The target is 3-oxoacyl-[acyl-carrier-protein] reductase MabA from Nocardia flavorosea.

Target sequence: MTGTRLAGKTVLVTGVGQGIGRGTALALAKEGAQVVLCGRTKSKCDAVVGEFESFGGVGLSLACDVANRADVDRTVAAAVEHFGALDGLVNNAAGSVHRLLADTTDEDVD

Starting nanobody, numbered sequentially along the chain: EVQLVESGGGLVQAGGSLRLSCVASGITIRNSNLAWYRQPPGNERDWVATIIRDRINYADSVKGRFTVSRDNAKNTLYLQMNSLEPEDTATYYCWDNNRNIWGQGTLVTVSS

Co-folded model of the target and the binder:
Amino acid sequence: MTGTRLAGKTVLVTGVGQGIGRGTALALAKEGAQVVLCGRTKSKCDAVVGEFESFGGVGLSLACDVANRADVDRTVAAAVEHFGALDGLVNNAAGSVHRLLADTTDEDVD
Amino acid sequence: EVQLVESGGGLVQAGGSLRLSCVASGITIRNSNLAWYRQPPGNERDWVATIIRDRINYADSVKGRFTVSRDNAKNTLYLQMNSLEPEDTATYYCWDNNRNIWGQGTLVTVSS
Repeated sequence: MTGTRLAGKTVLVTGVGQGIGRGTALALAKEGAQVVLCGRTKSKCDAVVGEFESFGGVGLSLACDVANRADVDRTVAAAVEHFGALDGLVNNAAGSVHRLLADTTDEDVD
Repeated sequence: EVQLVESGGGLVQAGGSLRLSCVASGITIRNSNLAWYRQPPGNERDWVATIIRDRINYADSVKGRFTVSRDNAKNTLYLQMNSLEPEDTATYYCWDNNRNIWGQGTLVTVSS
């Protein structure tokens, strides 16, 4: 871990098995974020969490189909239970990361 | 207010052991993402170990010699350091990632 810019922040990253999601997840973890990873193949998410742990990062991996509301609800609940909060979302499945993160963060704030 | 206070540092000969404590106040550490870091003299702070829930990870340089544990009843994080080497000389800090709070550190000096 090379920084603390995102310490105390928990970020959900979707679409990890699609390459871009892995790179984004690693960058967030290197800045101190607690990273929740979801994708259709849990073992790919597990491998990325293993990469975090090699430099002192932390993550939580879940199998999650982002088109399935029950999967998404379960993933959000697990993130909050495990890390105490969910502060951001990076959605790699369908488009612009900036737009989706802003919209989802507003909806996730209590 | 949240505080982390490390203790247990001191002078020890190579091959010896020490146990460090990090007592938390103002929070319950049961589900916190906690870590030990160390800063050798004249160097940057290095990661030592991380604990969150039931997962513990160690830096390669300490694996097999250092053990992290957490006592939720005492709200305390521990670092058991065995087979100490002069290269382990550093100020040791505990860190709560969730709140980005550091302790003030405890000095460990390992003499040859």

All structures and binding effects here are computed rather than measured.

If R55L is engineered into the starting nanobody, our first reference, the target is predicted to find it a much looser partner. The binder's Arg55, in CDR2, forms a salt bridge with Glu53 on a target helix. Leucine has no charge to offer, and the mutant has no reliable docked position, which suggests that this ion pair helps anchor the binder.

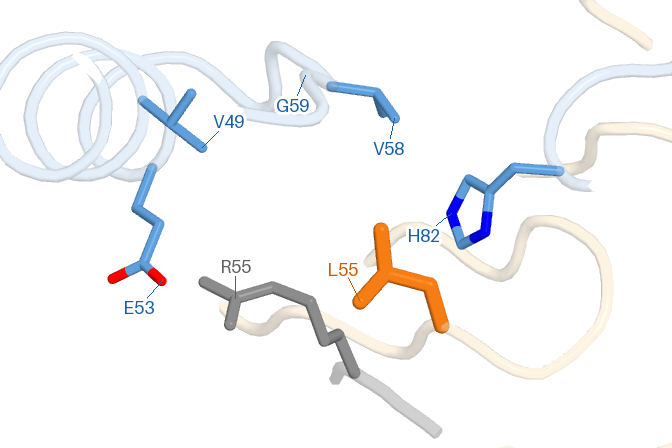
R55L near target Glu53, Val58 and His82, with the old side chain gray, the new one orange and target residues blue. The close-ups each come from a single predicted structure, whose polar contacts are dashed; some don't hold up in repeat predictions, and the text doesn't count them.

For the N33T, T50F, N57G mutant, we'd expect much weaker binding than the reference's. The binder's Asn33 rests against target Val58 and its Asn57 against target Glu53, while its Thr50 just grazes target Gly56 and Val58. Phenylalanine may be too bulky there, but no convincing complex emerges to show which mutation is responsible.

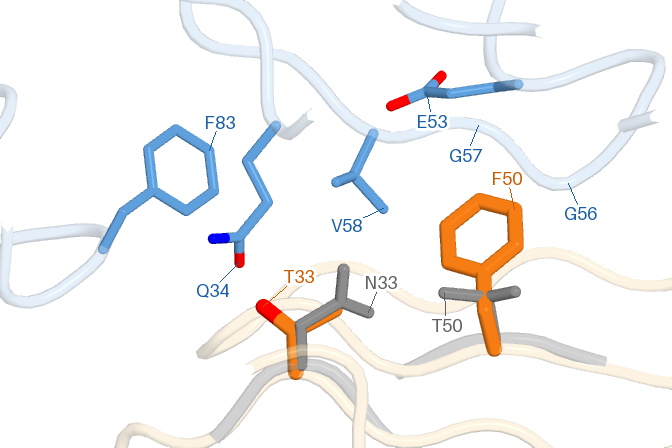
T50F and N33T laid onto the reference pose, near target Gln34, Gly56 and Val58.

Next come N33M and R53K, and the result is a looser predicted binder. In the reference, the binder's Arg53 hydrogen-bonds to target His82 and the backbone of Glu81. Lysine keeps the charge with fewer hydrogen-bond donors, and methionine puts a longer, nonpolar chain beside target Val58. The mutant's placement is uncertain, so the cause stays open.

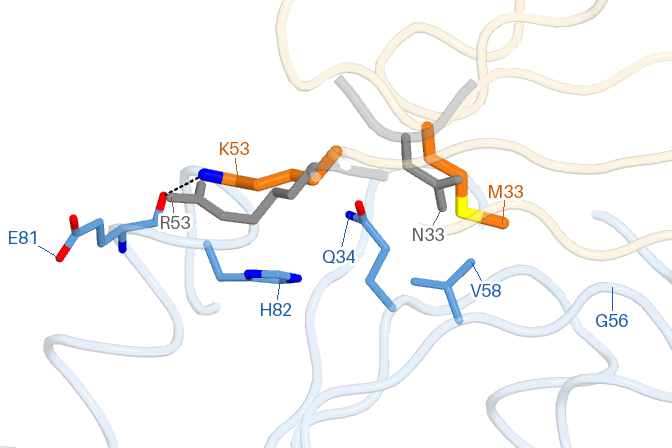
N33M and R53K with target Val58, Glu81 and His82.

Build in R30S and R53K, and the target is predicted to gain a tighter partner. Binder position 30, in CDR1, makes no steady contact before or after. The new Lys53 still lies against target His82 and bonds to the Glu81 backbone, but loses the hydrogen bond to His82. These contacts don't explain the gain, and neither mutation can take sole credit. Both carry forward into the new reference.

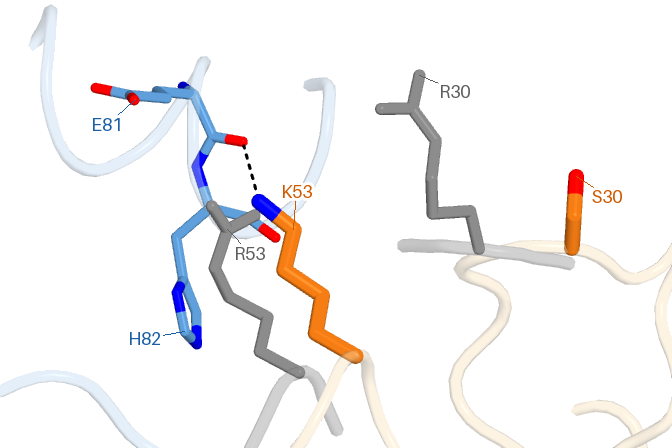
R53K and R30S with target Glu81 and His82.

With N33Y, K53R and N98R, we'd expect weaker binding than the reference's. The binder's Tyr33 extends its reach from target Val58 to His82 and Phe83, hydrogen-bonding to His82, as does the restored Arg53. Its Arg98 bonds to the backbone of target Phe83, where Asn98 only brushed Gly8 and Gln34. But the nanobody shifts: its Ile52 leaves target Phe83, and its Thr50 and Asn97 lose hydrogen bonds to the target backbone. The new contacts seem to come at the expense of better ones.

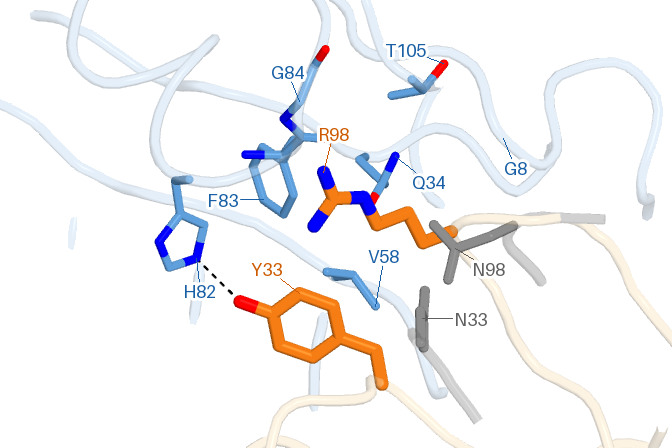
N98R and N33Y with target Gln34, Val58, His82 and Phe83.

The next mutant combines N33Q, I52L and R55L, and is modelled as a far looser binder. It has no dependable pose, so we can't tell whether binder positions 33 and 52 still meet target Val58 and Phe83. Removing the salt bridge to target Glu53 could be explanation enough, since R55L was very costly alone.

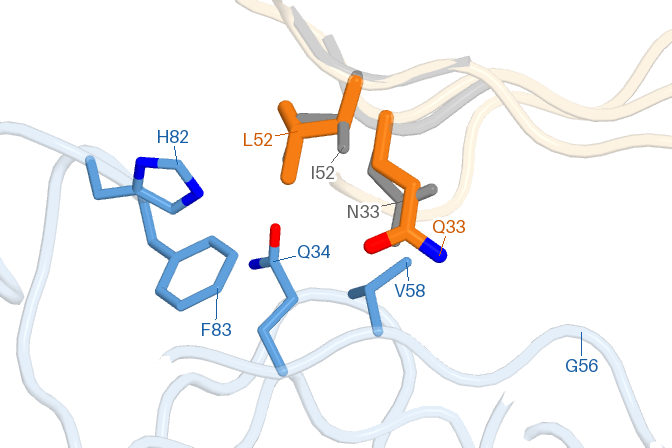
I52L and N33Q with target Gln34, Val58 and Phe83.

If I52F goes into the reference, the target is predicted to find it a much tighter partner. The binder's Ile52, in CDR2, touches target Phe83, whereas Phe52 also reaches Val58 and His82. The broad aromatic ring probably covers this largely nonpolar patch more fully than branched isoleucine can. With a single mutation the credit is clear, and this mutant becomes the reference.

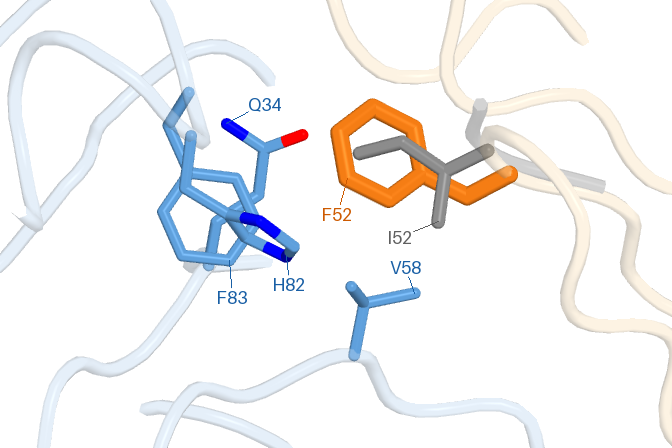
I52F with target Val58, His82 and Phe83.

For T50D, F52Y and W95Y together, expected binding is far weaker than the reference's. The binder's Thr50 had hydrogen-bonded to the backbone of target Gly56, its Phe52 had covered the patch around target Phe83, and its Trp95 in CDR3 had lain across target Met1, Thr4 and Ala7. No clear binding mode remains. A buried charge, an added hydroxyl and a smaller ring are all plausible causes.

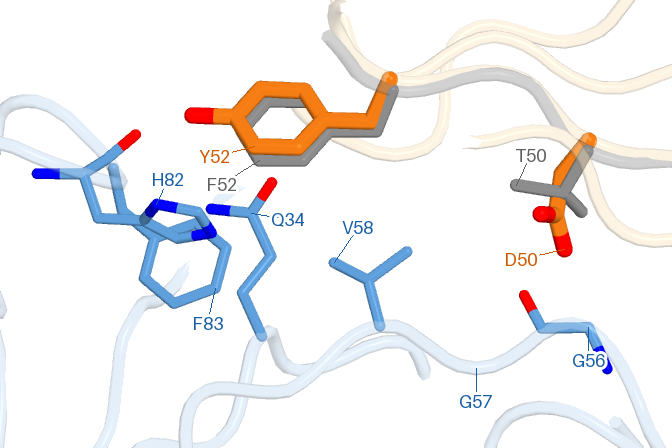
F52Y and T50D laid onto the reference pose, near target Gly56, Val58 and Phe83.

S32R is evaluated alone, and the resulting binder is predicted to hold about as tightly as the reference. Neither serine nor arginine at this CDR1 position contacts the target steadily. Elsewhere, the binder's Asn98 loses a hydrogen bond to target Gln34, apparently at little cost. The reference stays as it is.

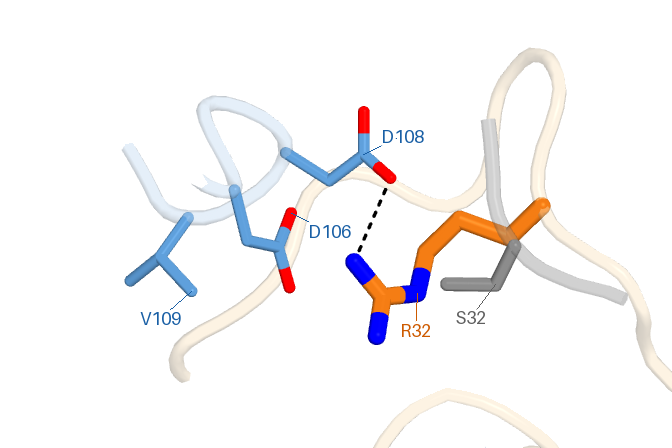
S32R with target Asp106, Asp108 and Val109.

Introduce F52V, K53V and N97R, and the target is expected to get a much looser partner. The binder's Val52 keeps only target Val58 from the patch that phenylalanine covered, and its Val53 hardly reaches target His82, whose backbone the lysine had bonded. Its Arg97 retains the main-chain pairing with target Gly8 but trades asparagine's side-chain bond there for one to Gly56. The binder's Thr50 loses its own bond to Gly56, and its Tyr37 leaves target Met1. Thinner CDR2 packing likely contributes to the drop.

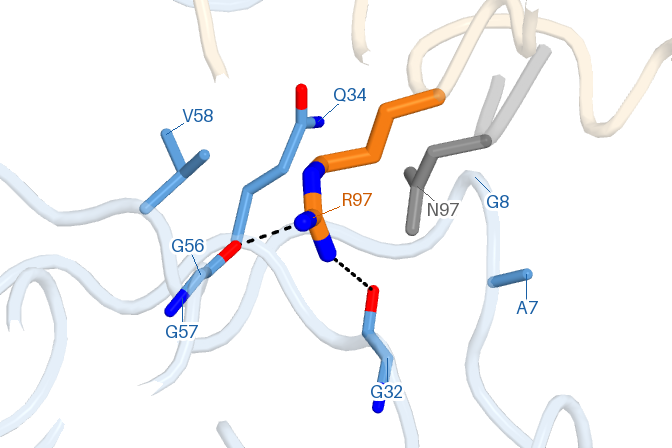
N97R with target Gly8, Gly32, Gln34, Gly56 and Val58.

For the S32R, N33Q, N98K mutant, we'd expect stronger binding than the reference's. The binder's Gln33 hydrogen-bonds to target Gln34 and leans on Val58, just as Asn33 did. Its Arg32 finds no steady partner, and its Lys98 gives up a hydrogen bond to target Gln34 and only skims Gly8. The contacts offer no clear reason for the improvement. All three mutations join the reference.

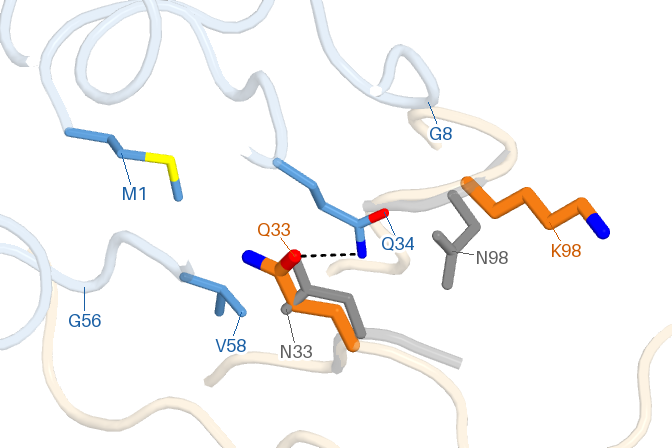
N33Q and N98K with target Gly8, Gln34 and Val58.

Now R55Y, N97E and N100D are tested, giving a far looser predicted binder with no trustworthy pose. Tyrosine cannot form the salt bridge to target Glu53. In CDR3, the binder's Asn97 had bonded to the backbones of target Gly8 and Gly32, while its Asn100 had bonded to target Thr4 and touched Ala7. Carboxylates cannot donate hydrogen bonds as amides do, which may add to the damage.

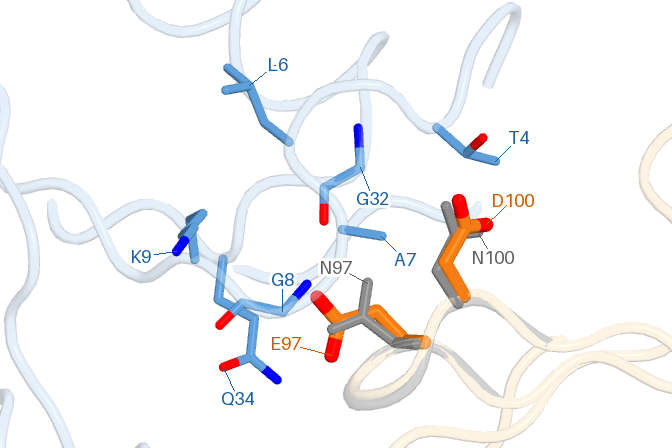
N97E and N100D laid onto the reference pose, near target Thr4, Ala7, Gly8 and Gly32.

If N97W and N100M are engineered in, the target is predicted to find the nanobody a much looser partner. The binder moves, its Trp97 settles against target Val58, and its Met100 makes no lasting contact. The asparagines' hydrogen bonds to target Gly8, Gly32 and Thr4 are gone, suggesting that hydrophobic bulk is a poor substitute along these loops.

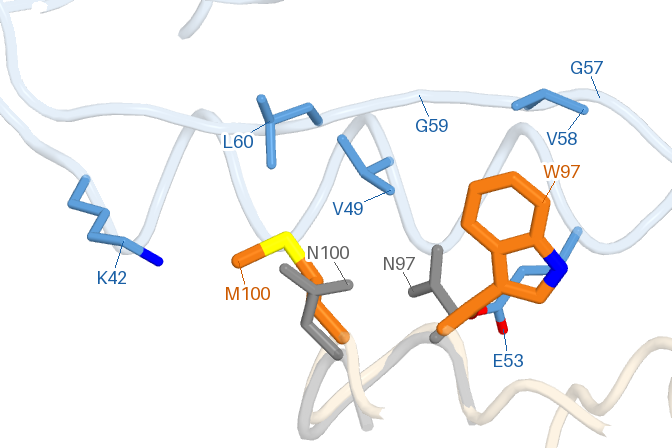
N97W and N100M, with the old binder laid onto the new pose, near target Glu53, Val58 and Leu60.

With R55H and N100L, we'd expect binding to fall far below the reference's. The binder's His55, shorter than arginine and mostly neutral, no longer engages target Glu53. Its Leu100 still touches target Ala7 but cannot hydrogen-bond to Thr4, and its Trp95 slips off that threonine too. The result again points to the salt bridge, though both mutations may matter.

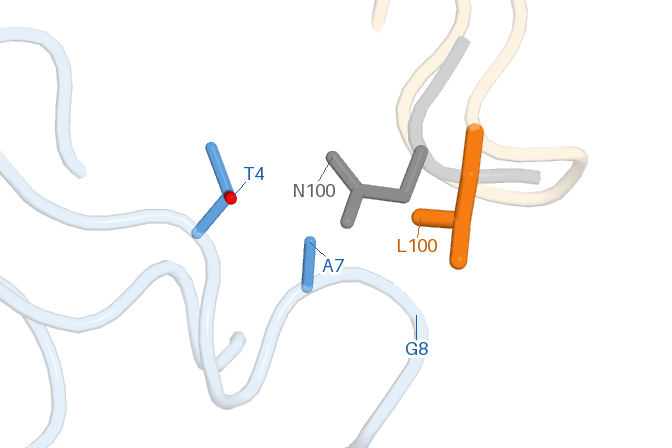
N100L with target Thr4, Ala7 and Gly8.

The pair under evaluation is N57R with N97Q, and the computed result is a looser binder. The binder's Arg57 keeps asparagine's contact with target Glu53 and adds a salt bridge, and framework Trp47 now touches that glutamate as well. Its Gln97 keeps the main-chain pairing with target Gly8 and the bond to Gly32, but swaps the side-chain bond to Gly8 for one to Gln34. Its Trp95 also loses target Ala7. A disturbed CDR3 fit may outweigh the extra ion pair.

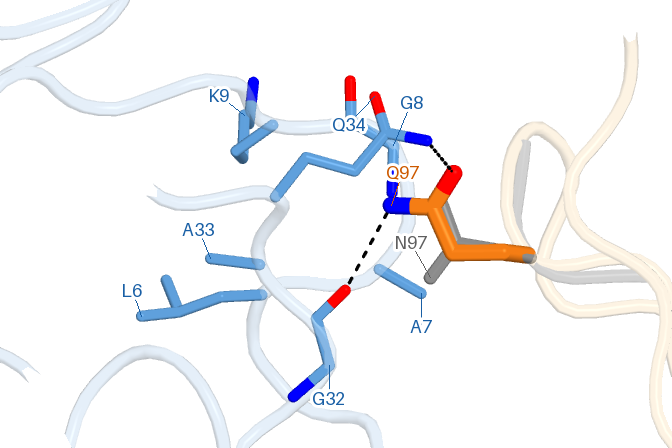
N97Q with target Ala7, Gly8, Gly32 and Gln34.

Put N97D into the reference, and the target is predicted to find it a looser partner. The binder's Asp97 keeps its hydrogen bonding to target Gly8 but loses the bond to the Gly32 backbone. Aspartate has nearly the shape of asparagine, so the likely cause is the missing amide donor, or a negative charge set near backbone carbonyls.

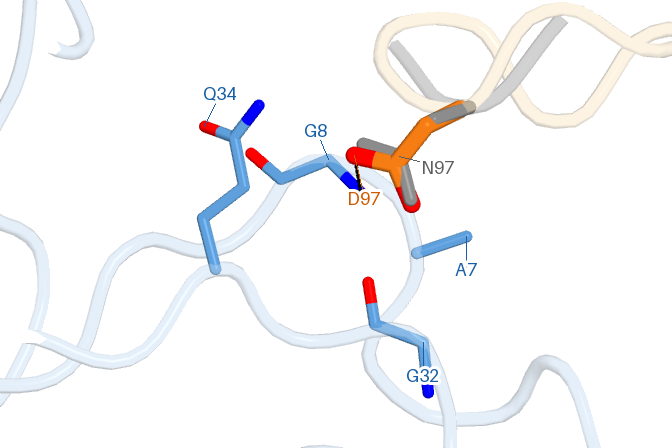
N97D with target Ala7, Gly8, Gly32 and Gln34.

The best design overall carries R30S, S32R, N33Q, I52F, R53K and N98K. It is predicted to bind far better than the starting nanobody, and its interface is modelled with confidence.

Final sequence: EVQLVESGGGLVQAGGSLRLSCVASGITISNRQLAWYRQPPGNERDWVATIFKDRINYADSVKGRFTVSRDNAKNTLYLQMNSLEPEDTATYYCWDNKRNIWGQGTLVTVSS

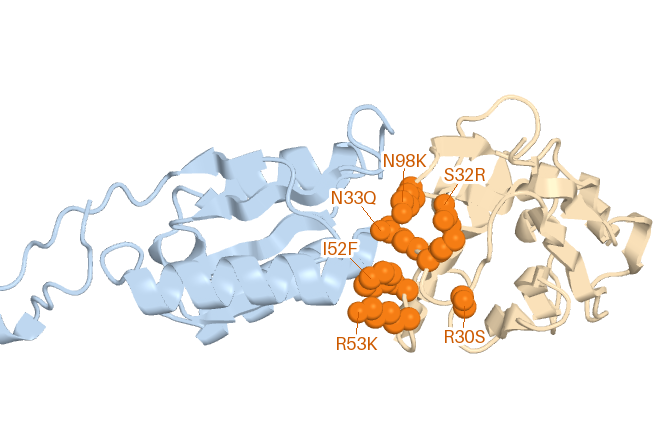
The final complex, with the target pale blue, the binder pale orange and side chains that differ from the start as orange spheres.

So what does this target want? In CDR2, the predictions favor phenylalanine at 52 to cover target Val58, His82 and Phe83, and arginine at 55 to pair with target Glu53. In CDR3, they favor asparagine at 97, a short amide that bonds to the backbones of target Gly8 and Gly32. Single mutations support each of these choices.

The evidence elsewhere is less direct. The favored binder lays Trp47 over target Ser54, Phe55 and Gly56, and Trp95 over target Met1, Thr4 and Ala7. Polar side chains complete the interface: binder Gln33 meets target Gln34, Thr50 meets target Gly56, Lys53 meets target His82, Asn57 meets target Glu53, and Asn100 meets target Thr4.

The predictions argue against removing the binder's charge at 55 or replacing its asparagine at 97. Combinations that shrink 52, put bulk or an acid at 50, or make 100 hydrophobic also fare poorly, as do those that gain new contacts while displacing existing hydrogen bonds to the target's backbone.